# A minibinder against a 3-keto-disaccharide hydrolase domain

The target is a 3-keto-disaccharide hydrolase domain-containing protein from Bacteroidota: MKRKSKFLYCIILVLLPCFLFGQKQQTLKLSNLYQQGKLKATNKNISIVTNDGEAYLKISEDKKEGIVWLPVKDFKNGTIEVEMRGKDVFQRSFIGLAFHGIDDTTYDAVYCRPFNFFAKDSVRRVHAVQYISHPDFTWEKLRNERNAVFEKSIINPPNPNHWFTMKLVIDNTTVKVYINNAVIPSLTVEKLNKRKVGKIGLFTADSSGGNFKTLQITYH

The starting design is a 68-residue minibinder: MALFSKFVREKFPEYSEDFFYELEDEAFKYLDENGDLDNDEKAELALEFLKERGLDDLADYLENRGYF

In silico complex, binder last:
């Protein structure tokens, strides 16, 4: 009888995609990296907070901006997705990701200003998600010279006091930013430098901290 | 600084770095005492705080540049 059988073919097809994904993706629980002594901070203090059986990394509100560089291989193209939480406090919450980092002064970053997610003023509302390319392209320079090109409002913004996800899709010179798995990016920019590879880090600005749980990297 | 970035401070070299640190601390203390305000209202209050102290040029610079 010739019915050995569509069921066998279905099993084979399911297994092939899983094999390929396992080699290109890395998931980091940031509290675990801290506990393993694998995280270093400049200008900031880092600690663990445990709440209702969940642990997360906390970065302090110390003066000066700080990047917590991750102990991962250099990143070129792919996706970086982080669970993070700021706060709805005027000018005291600047939270995001650094990438293609060389050192504490030389990197790209994308960060959010949660206190602007629901701003009534149209100018402040646009200052919700920001791209920078340090040292040459600060947020001040970009706003003064190319207003609203490297910063945008967030479509359907998250509660500024709650956990949300930010995903960066980095492909050659293009950076697309997605909030809470949105289908449409909140920000799309062309990189303002020729760096094609470097470190990934957690970004918090001067007098600002933040909370971080899980980070996922897909290398392309 | 959260309110007075290095870029802003370089535009107003008549004020020392210590002056800006003290001004920022006072500004945030003043804003915290008005905890019922939303962030749009706090942005306007921060500009008014500066003008009340005779820092109108600094307040106007920040406002016109959309820094708040």
């Amino acid at each position: 009888m010739k019915r050995k059988s569509k069921f066998l073919y279905c099993i084979i097809l399911v297994l092939l995609p899983c094999f390929l994904f396992g080699q290109k993706q890395q998931t980091l629980k940031l509290s675990n990296l801290y506990q393993q002594g694998k995280l270093k901070a400049t200008n900031k203090n880092i600690s663990i907070v445990t709440n209702d059986g969940e642990a997360y990394l906390k970065i302090s509100e110390d003066k000066k901006e700080g990047i917590v560089w991750l102990p991962v291989k250099d990143f070129k193209n792919g996706t970086i997705e982080v669970e993070m939480r700021g706060k709805d406090v005027f000018q005291r919450s600047f939270i995001g990701l650094a990438f293609h980092g060389i050192d504490d002064t030389t990197y790209d970053a994308v960060y959010c200003r949660p206190f602007n997610f629901f701003a009534k003023d149209s100018v402040r509302r646009v200052h919700a998600v920001q791209y920078i390319s340090h040292p040459d392209f600060t947020w001040e320079k970009l706003r003064n010279e190319r207003n609203a090109v490297f910063e945008k409002s967030i479509i359907n913004p998250p509660n500024p006091n709650h956990w949300f996800t930010m995903k960066l899709v980095i492909d050659n010179t293009t950076v697309k930013v997605y909030i809470n798995n949105a289908v449409i990016p909140s920000l799309t920019v062309e990189k303002l430098n020729k760096r094609k590879v470097g470190k990934i880090g957690l970004f918090t600005a001067d007098s600002s901290g933040g909370n971080f749980k899980t980070l996922q990297i897909t290398y392309h | 600084m959260a309110l007075f970035s290095k870029f802003v401070r370089e535009k107003f070299p008549e004020y020392s770095e210590d002056f800006f640190y003290e001004l920022e601390d006072e500004a945030f203390k003043y804003l915290d005492e008005n905890g019922d305000l939303d962030n749009d209202e706090k942005a306007e209050l921060a500009l008014e705080f500066l003008k009340e102290r005779g820092l109108d040029d600094l307040a106007d610079y920040l406002e016109n540049r959309g820094y708040f």

The site combines target loops bearing F90, Q91, R92 and K120 with helical residues including R124, W139, E140 and N144. The binder's third helix lies against F90 and R124, while both its ends reach toward E140. All structures and outcomes here are computed predictions, with no experiment behind them.

## Helix 4 and its surroundings

The first variant, L to I at position 62, is a better predicted binder. Neither side chain touches the target steadily, and binder G66 loses a backbone hydrogen bond to target H127, so the contacts do not explain the gain. This variant becomes the incumbent, the best design so far and the base for further mutations.

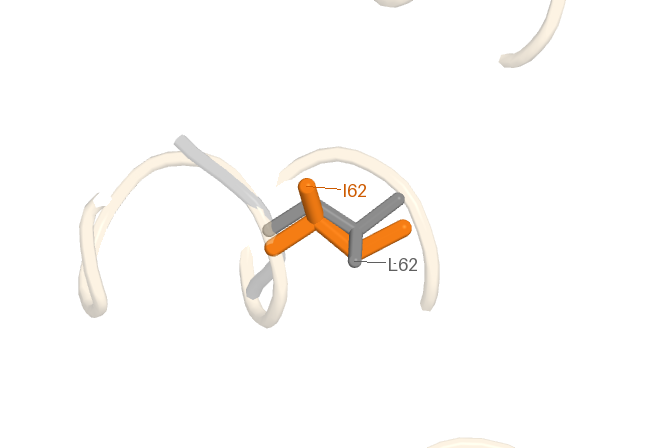
L to I at position 62, with the old side chain gray and the new orange; target residues, blue in these close-ups, are too distant to appear. These views use one predicted model apiece and draw its polar contacts as dashes; some don't hold up in repeat predictions, and the text doesn't count them.

Combining A to K at position 2, Y to K at 21 and Y to R at 61 is predicted to impair binding severely. The model can no longer place the binder reliably. Previously, A2 hydrogen-bonded through its backbone to target Q91, Y21 lay against K63, and Y61 grazed N144. Added positive charge near target K63 and R92 may be unwelcome, but no mutation is isolated.

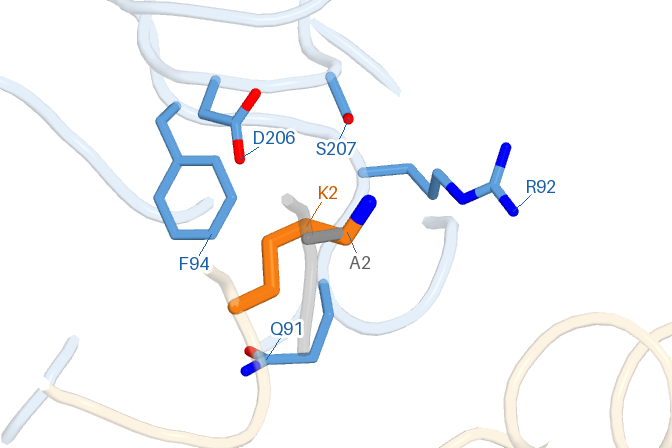
A to K at position 2, with target Q91, R92, F94, D206 and S207.

R to V at position 65 is predicted to be tolerated. The arginine rests on target N144, whereas valine only brushes R143 and N144. The binder's tail exchanges some hydrogen bonds for others, perhaps compensating, and the incumbent stays.

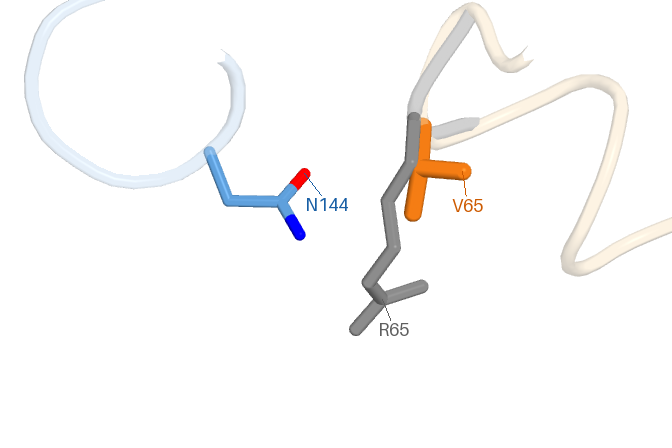
R to V at position 65, beside target N144.

## The tail and helix 3

A to Q at position 43, Y to H at 67 and F to Y at 68 are together strongly disfavored by the calculation. No dependable pose emerges. In the incumbent, A43 fits against target F90 and R124, Y67 covers W139, E140, R143 and N144, and F68 touches F90. Crowding, added polarity or reduced aromatic surface could each contribute.

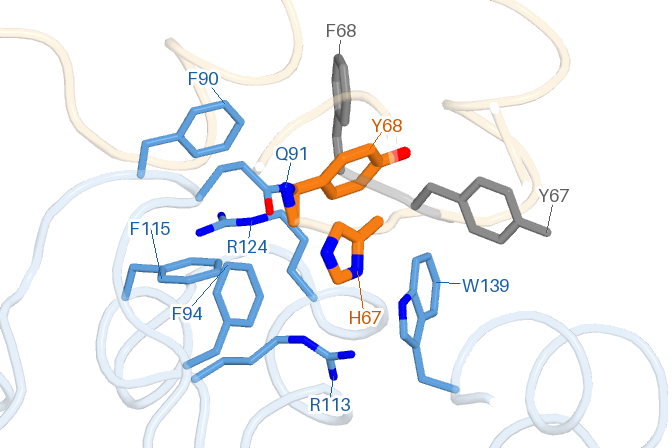
Y to H at position 67 and F to Y at 68, with target residues including F90, R124 and W139.

On its own, A to R at position 46 is predicted to be very damaging. Alanine scarcely reaches target F90. Arginine packs against it, but binder F68 loses that contact, Y67 loses its backbone bond to Q91, and E24 approaches the like-charged target D206. The long side chain probably displaces a better partner for F90.

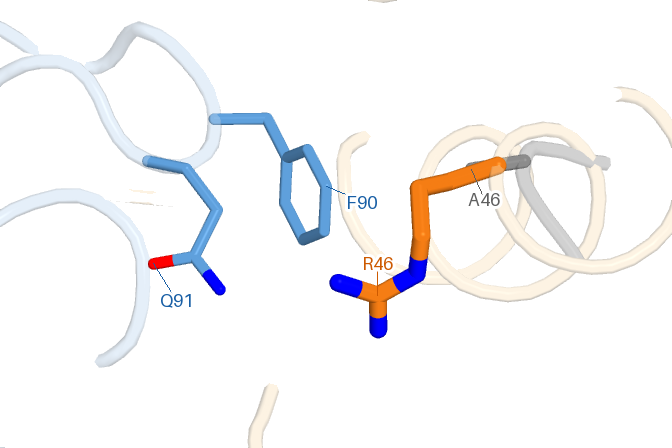
A to R at position 46, with target F90 and Q91.

N to Y at position 39 gives a far poorer predicted binder, with no trustworthy pose. The asparagine packs on target F90 and hydrogen-bonds to D88 and the backbones of F90 and F115. A bulky phenol presumably cannot reproduce the compact amide's geometry.

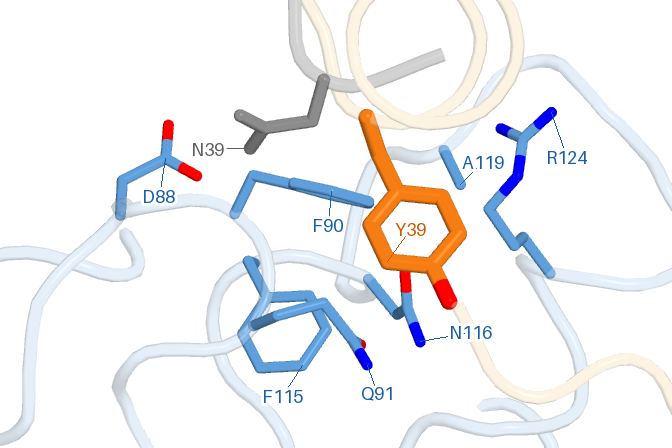
N to Y at position 39, overlaid on the earlier pose, with target residues including D88, F90 and F115.

Changing Y to K at position 67 is predicted to be harmful. Tyrosine spans the target's W139 to N144 patch and hydrogen-bonds to N144. Lysine instead touches V123 and forms a salt bridge with D121, apparently poor compensation for the ring's broad contact.

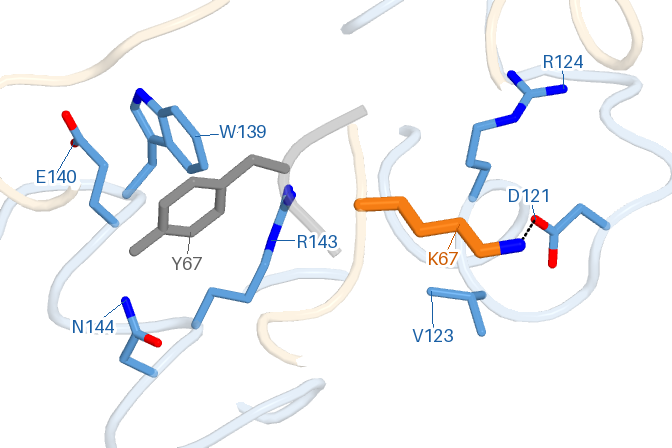
Y to K at position 67, with target D121, V123, W139, E140 and N144 among the residues shown.

## The target's helical face and the binder's periphery

The calculation favors the combination of F to N at position 7, D to S at 56 and G to R at 66. Residue 7 still packs on target E140, and residue 56 still has no steady target contact. R66 keeps glycine's backbone bond to R143 and adds packing on V123, while binder A2 settles against R92. The added packing may help, though credit cannot be divided. All three mutations enter the incumbent.

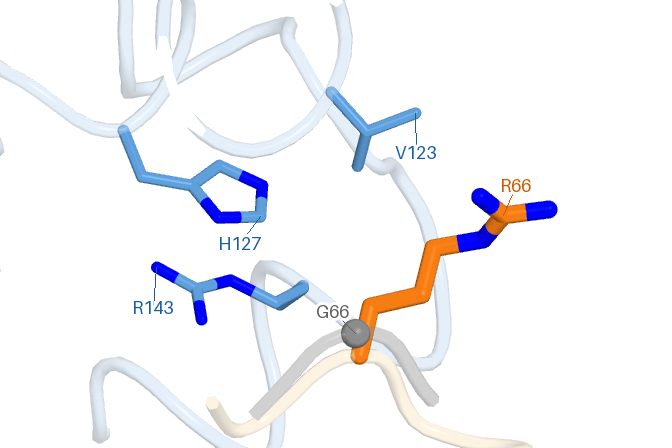
G to R at position 66, with target V123, H127 and R143.

A variant with N to S at position 7, E to D at 24 and R to L at 66 is a poorer predicted binder. S7 and L66 retain their predecessors' contacts, but the shorter D24 loses the salt bridge to target R92. That is a plausible cause, although binder A2 and L3 also lose packing on R92 and F90, respectively.

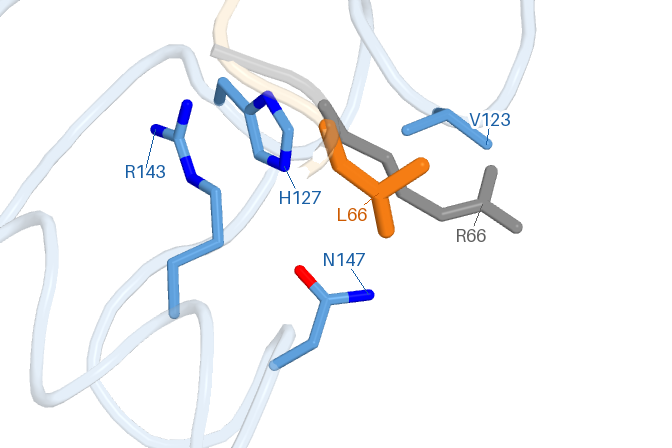
R to L at position 66, with target V123, H127, R143 and N147.

G to P at position 35 is predicted to be harmless. Neither residue holds a target contact, and this binder loop seems to accept the stiffer backbone. Binder A2 slips off target R92, and the incumbent is kept.

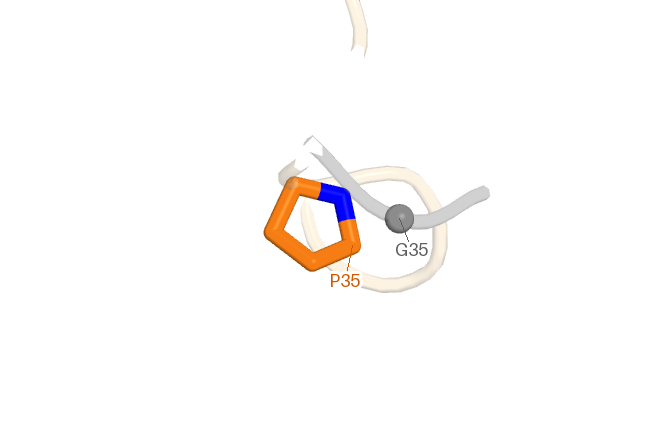
G to P at position 35, with the old binder overlaid on the new pose and no target residue within range.

Together, N to S at position 7, K to L at 42 and R to N at 65 leave predicted binding about the same. S7 adds a backbone bond to target E140, L42 packs on F90 as lysine did, and N65 only skims R143 and N144. Position 42 may mainly supply aliphatic surface. None is carried forward.

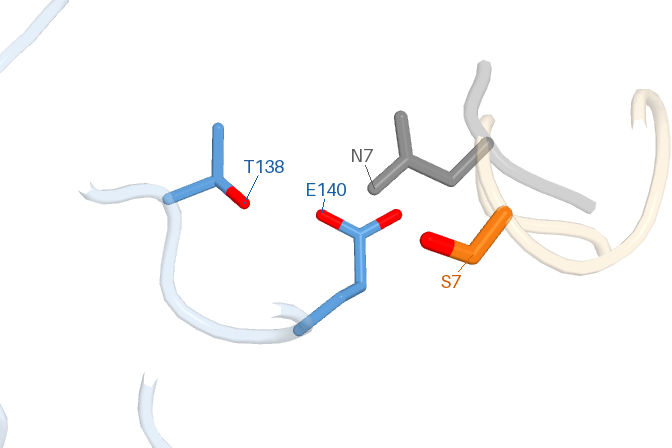
N to S at position 7, with target T138 and E140.

## The basic patch and the chain ends

A to T at position 2, Y to E at 21 and D to N at 40 are jointly predicted to impair binding. T2 trades target R92 for packing on Q91 and F94 and hydrogen bonds to Q91, while E21 loses the tyrosine's contact with K63. D40 had packed on A119 through D121, bonded to the K120 and D121 backbones, and formed a salt bridge with R124; N40 has only a hydrogen bond to R124. Losing that network is a likely, but not isolated, cause.

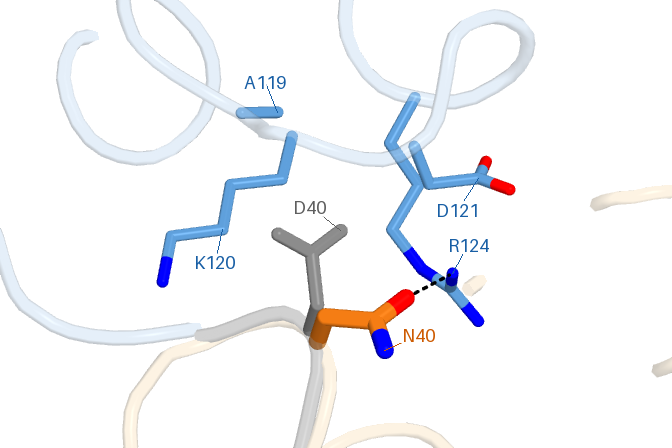
D to N at position 40, with target A119, K120, D121 and R124.

F to G at position 68 is heavily disfavored by the calculation. Phenylalanine packs on target F90 and bonds through its backbone to R124; glycine instead makes backbone bonds to Q91 and R113. Binder Y67 shifts onto F90, but apparently cannot replace the missing ring.

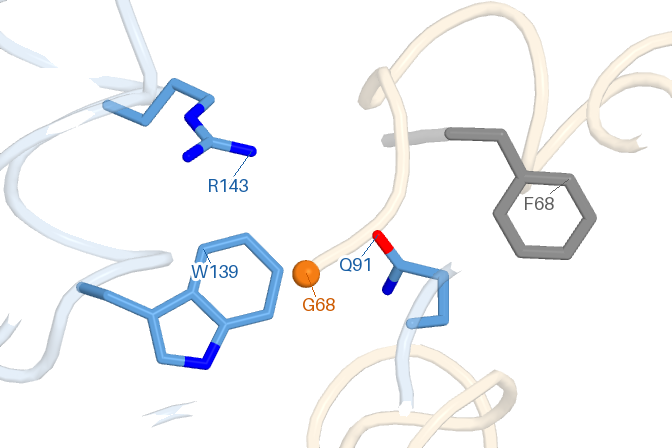
F to G at position 68, with the old binder overlaid on the new pose and target Q91, W139 and R143.

A to G at position 2 is predicted to be neutral. Packing on target R92 gives way to a backbone bond with Q91, and binder S5 gains packing on W139 and E140. The methyl group looks dispensable, and the incumbent remains.

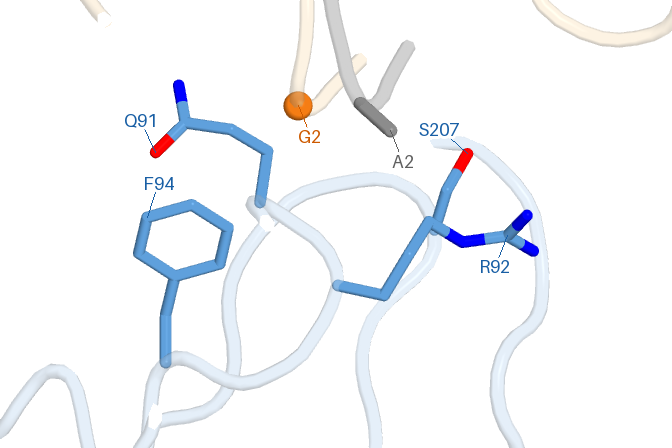
A to G at position 2, with target Q91, R92, F94 and S207.

R to N at position 65, now alone, is predicted to be tolerated and is not adopted. Packing on target N144 fades to a glancing contact, as with valine, suggesting that the arginine contributes little.

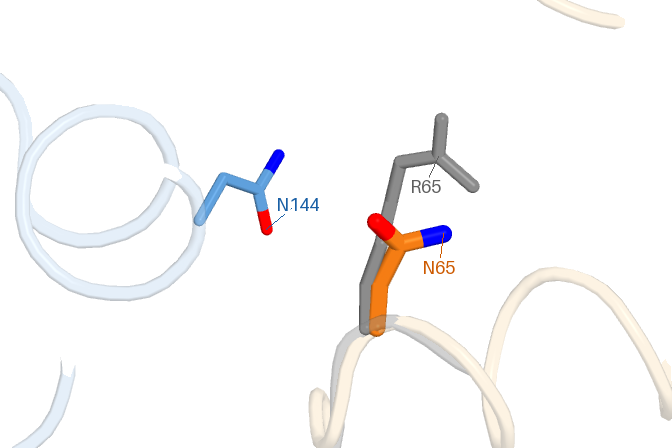
R to N at position 65, beside target N144.

## What the target wants

The best design carries F to N at position 7, D to S at 56, L to I at 62 and G to R at 66. It is a far better predicted binder than the start, with a confidently modelled interface.

Its sequence is: MALFSKNVREKFPEYSEDFFYELEDEAFKYLDENGDLDNDEKAELALEFLKERGLSDLADYIENRRYF

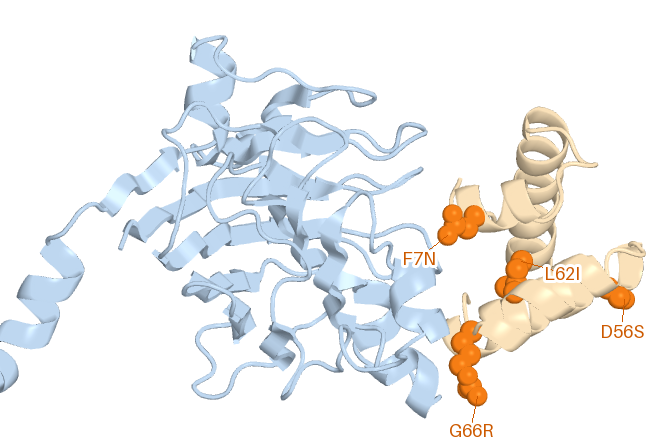
The final complex, target pale blue and binder pale orange, with side chains that differ from the start as orange spheres.

The predictions favor surrounding target F90 with an aromatic ring at binder position 68, a compact amide at 39, aliphatic surface at 42 and a small residue at 46. Binder position 67 suits a tyrosine spread across the target's W139 to N144 patch.

Evidence from combined mutations is less certain, but supports keeping binder A43 small, D40 paired with target R124, E24 long enough to reach R92, and R66 against V123. Binder positions 2, 35 and 65 accept some change. The calculations argue against crowding target F90, removing either aromatic ring from the binder's tail, or trading broad packing for an isolated salt bridge.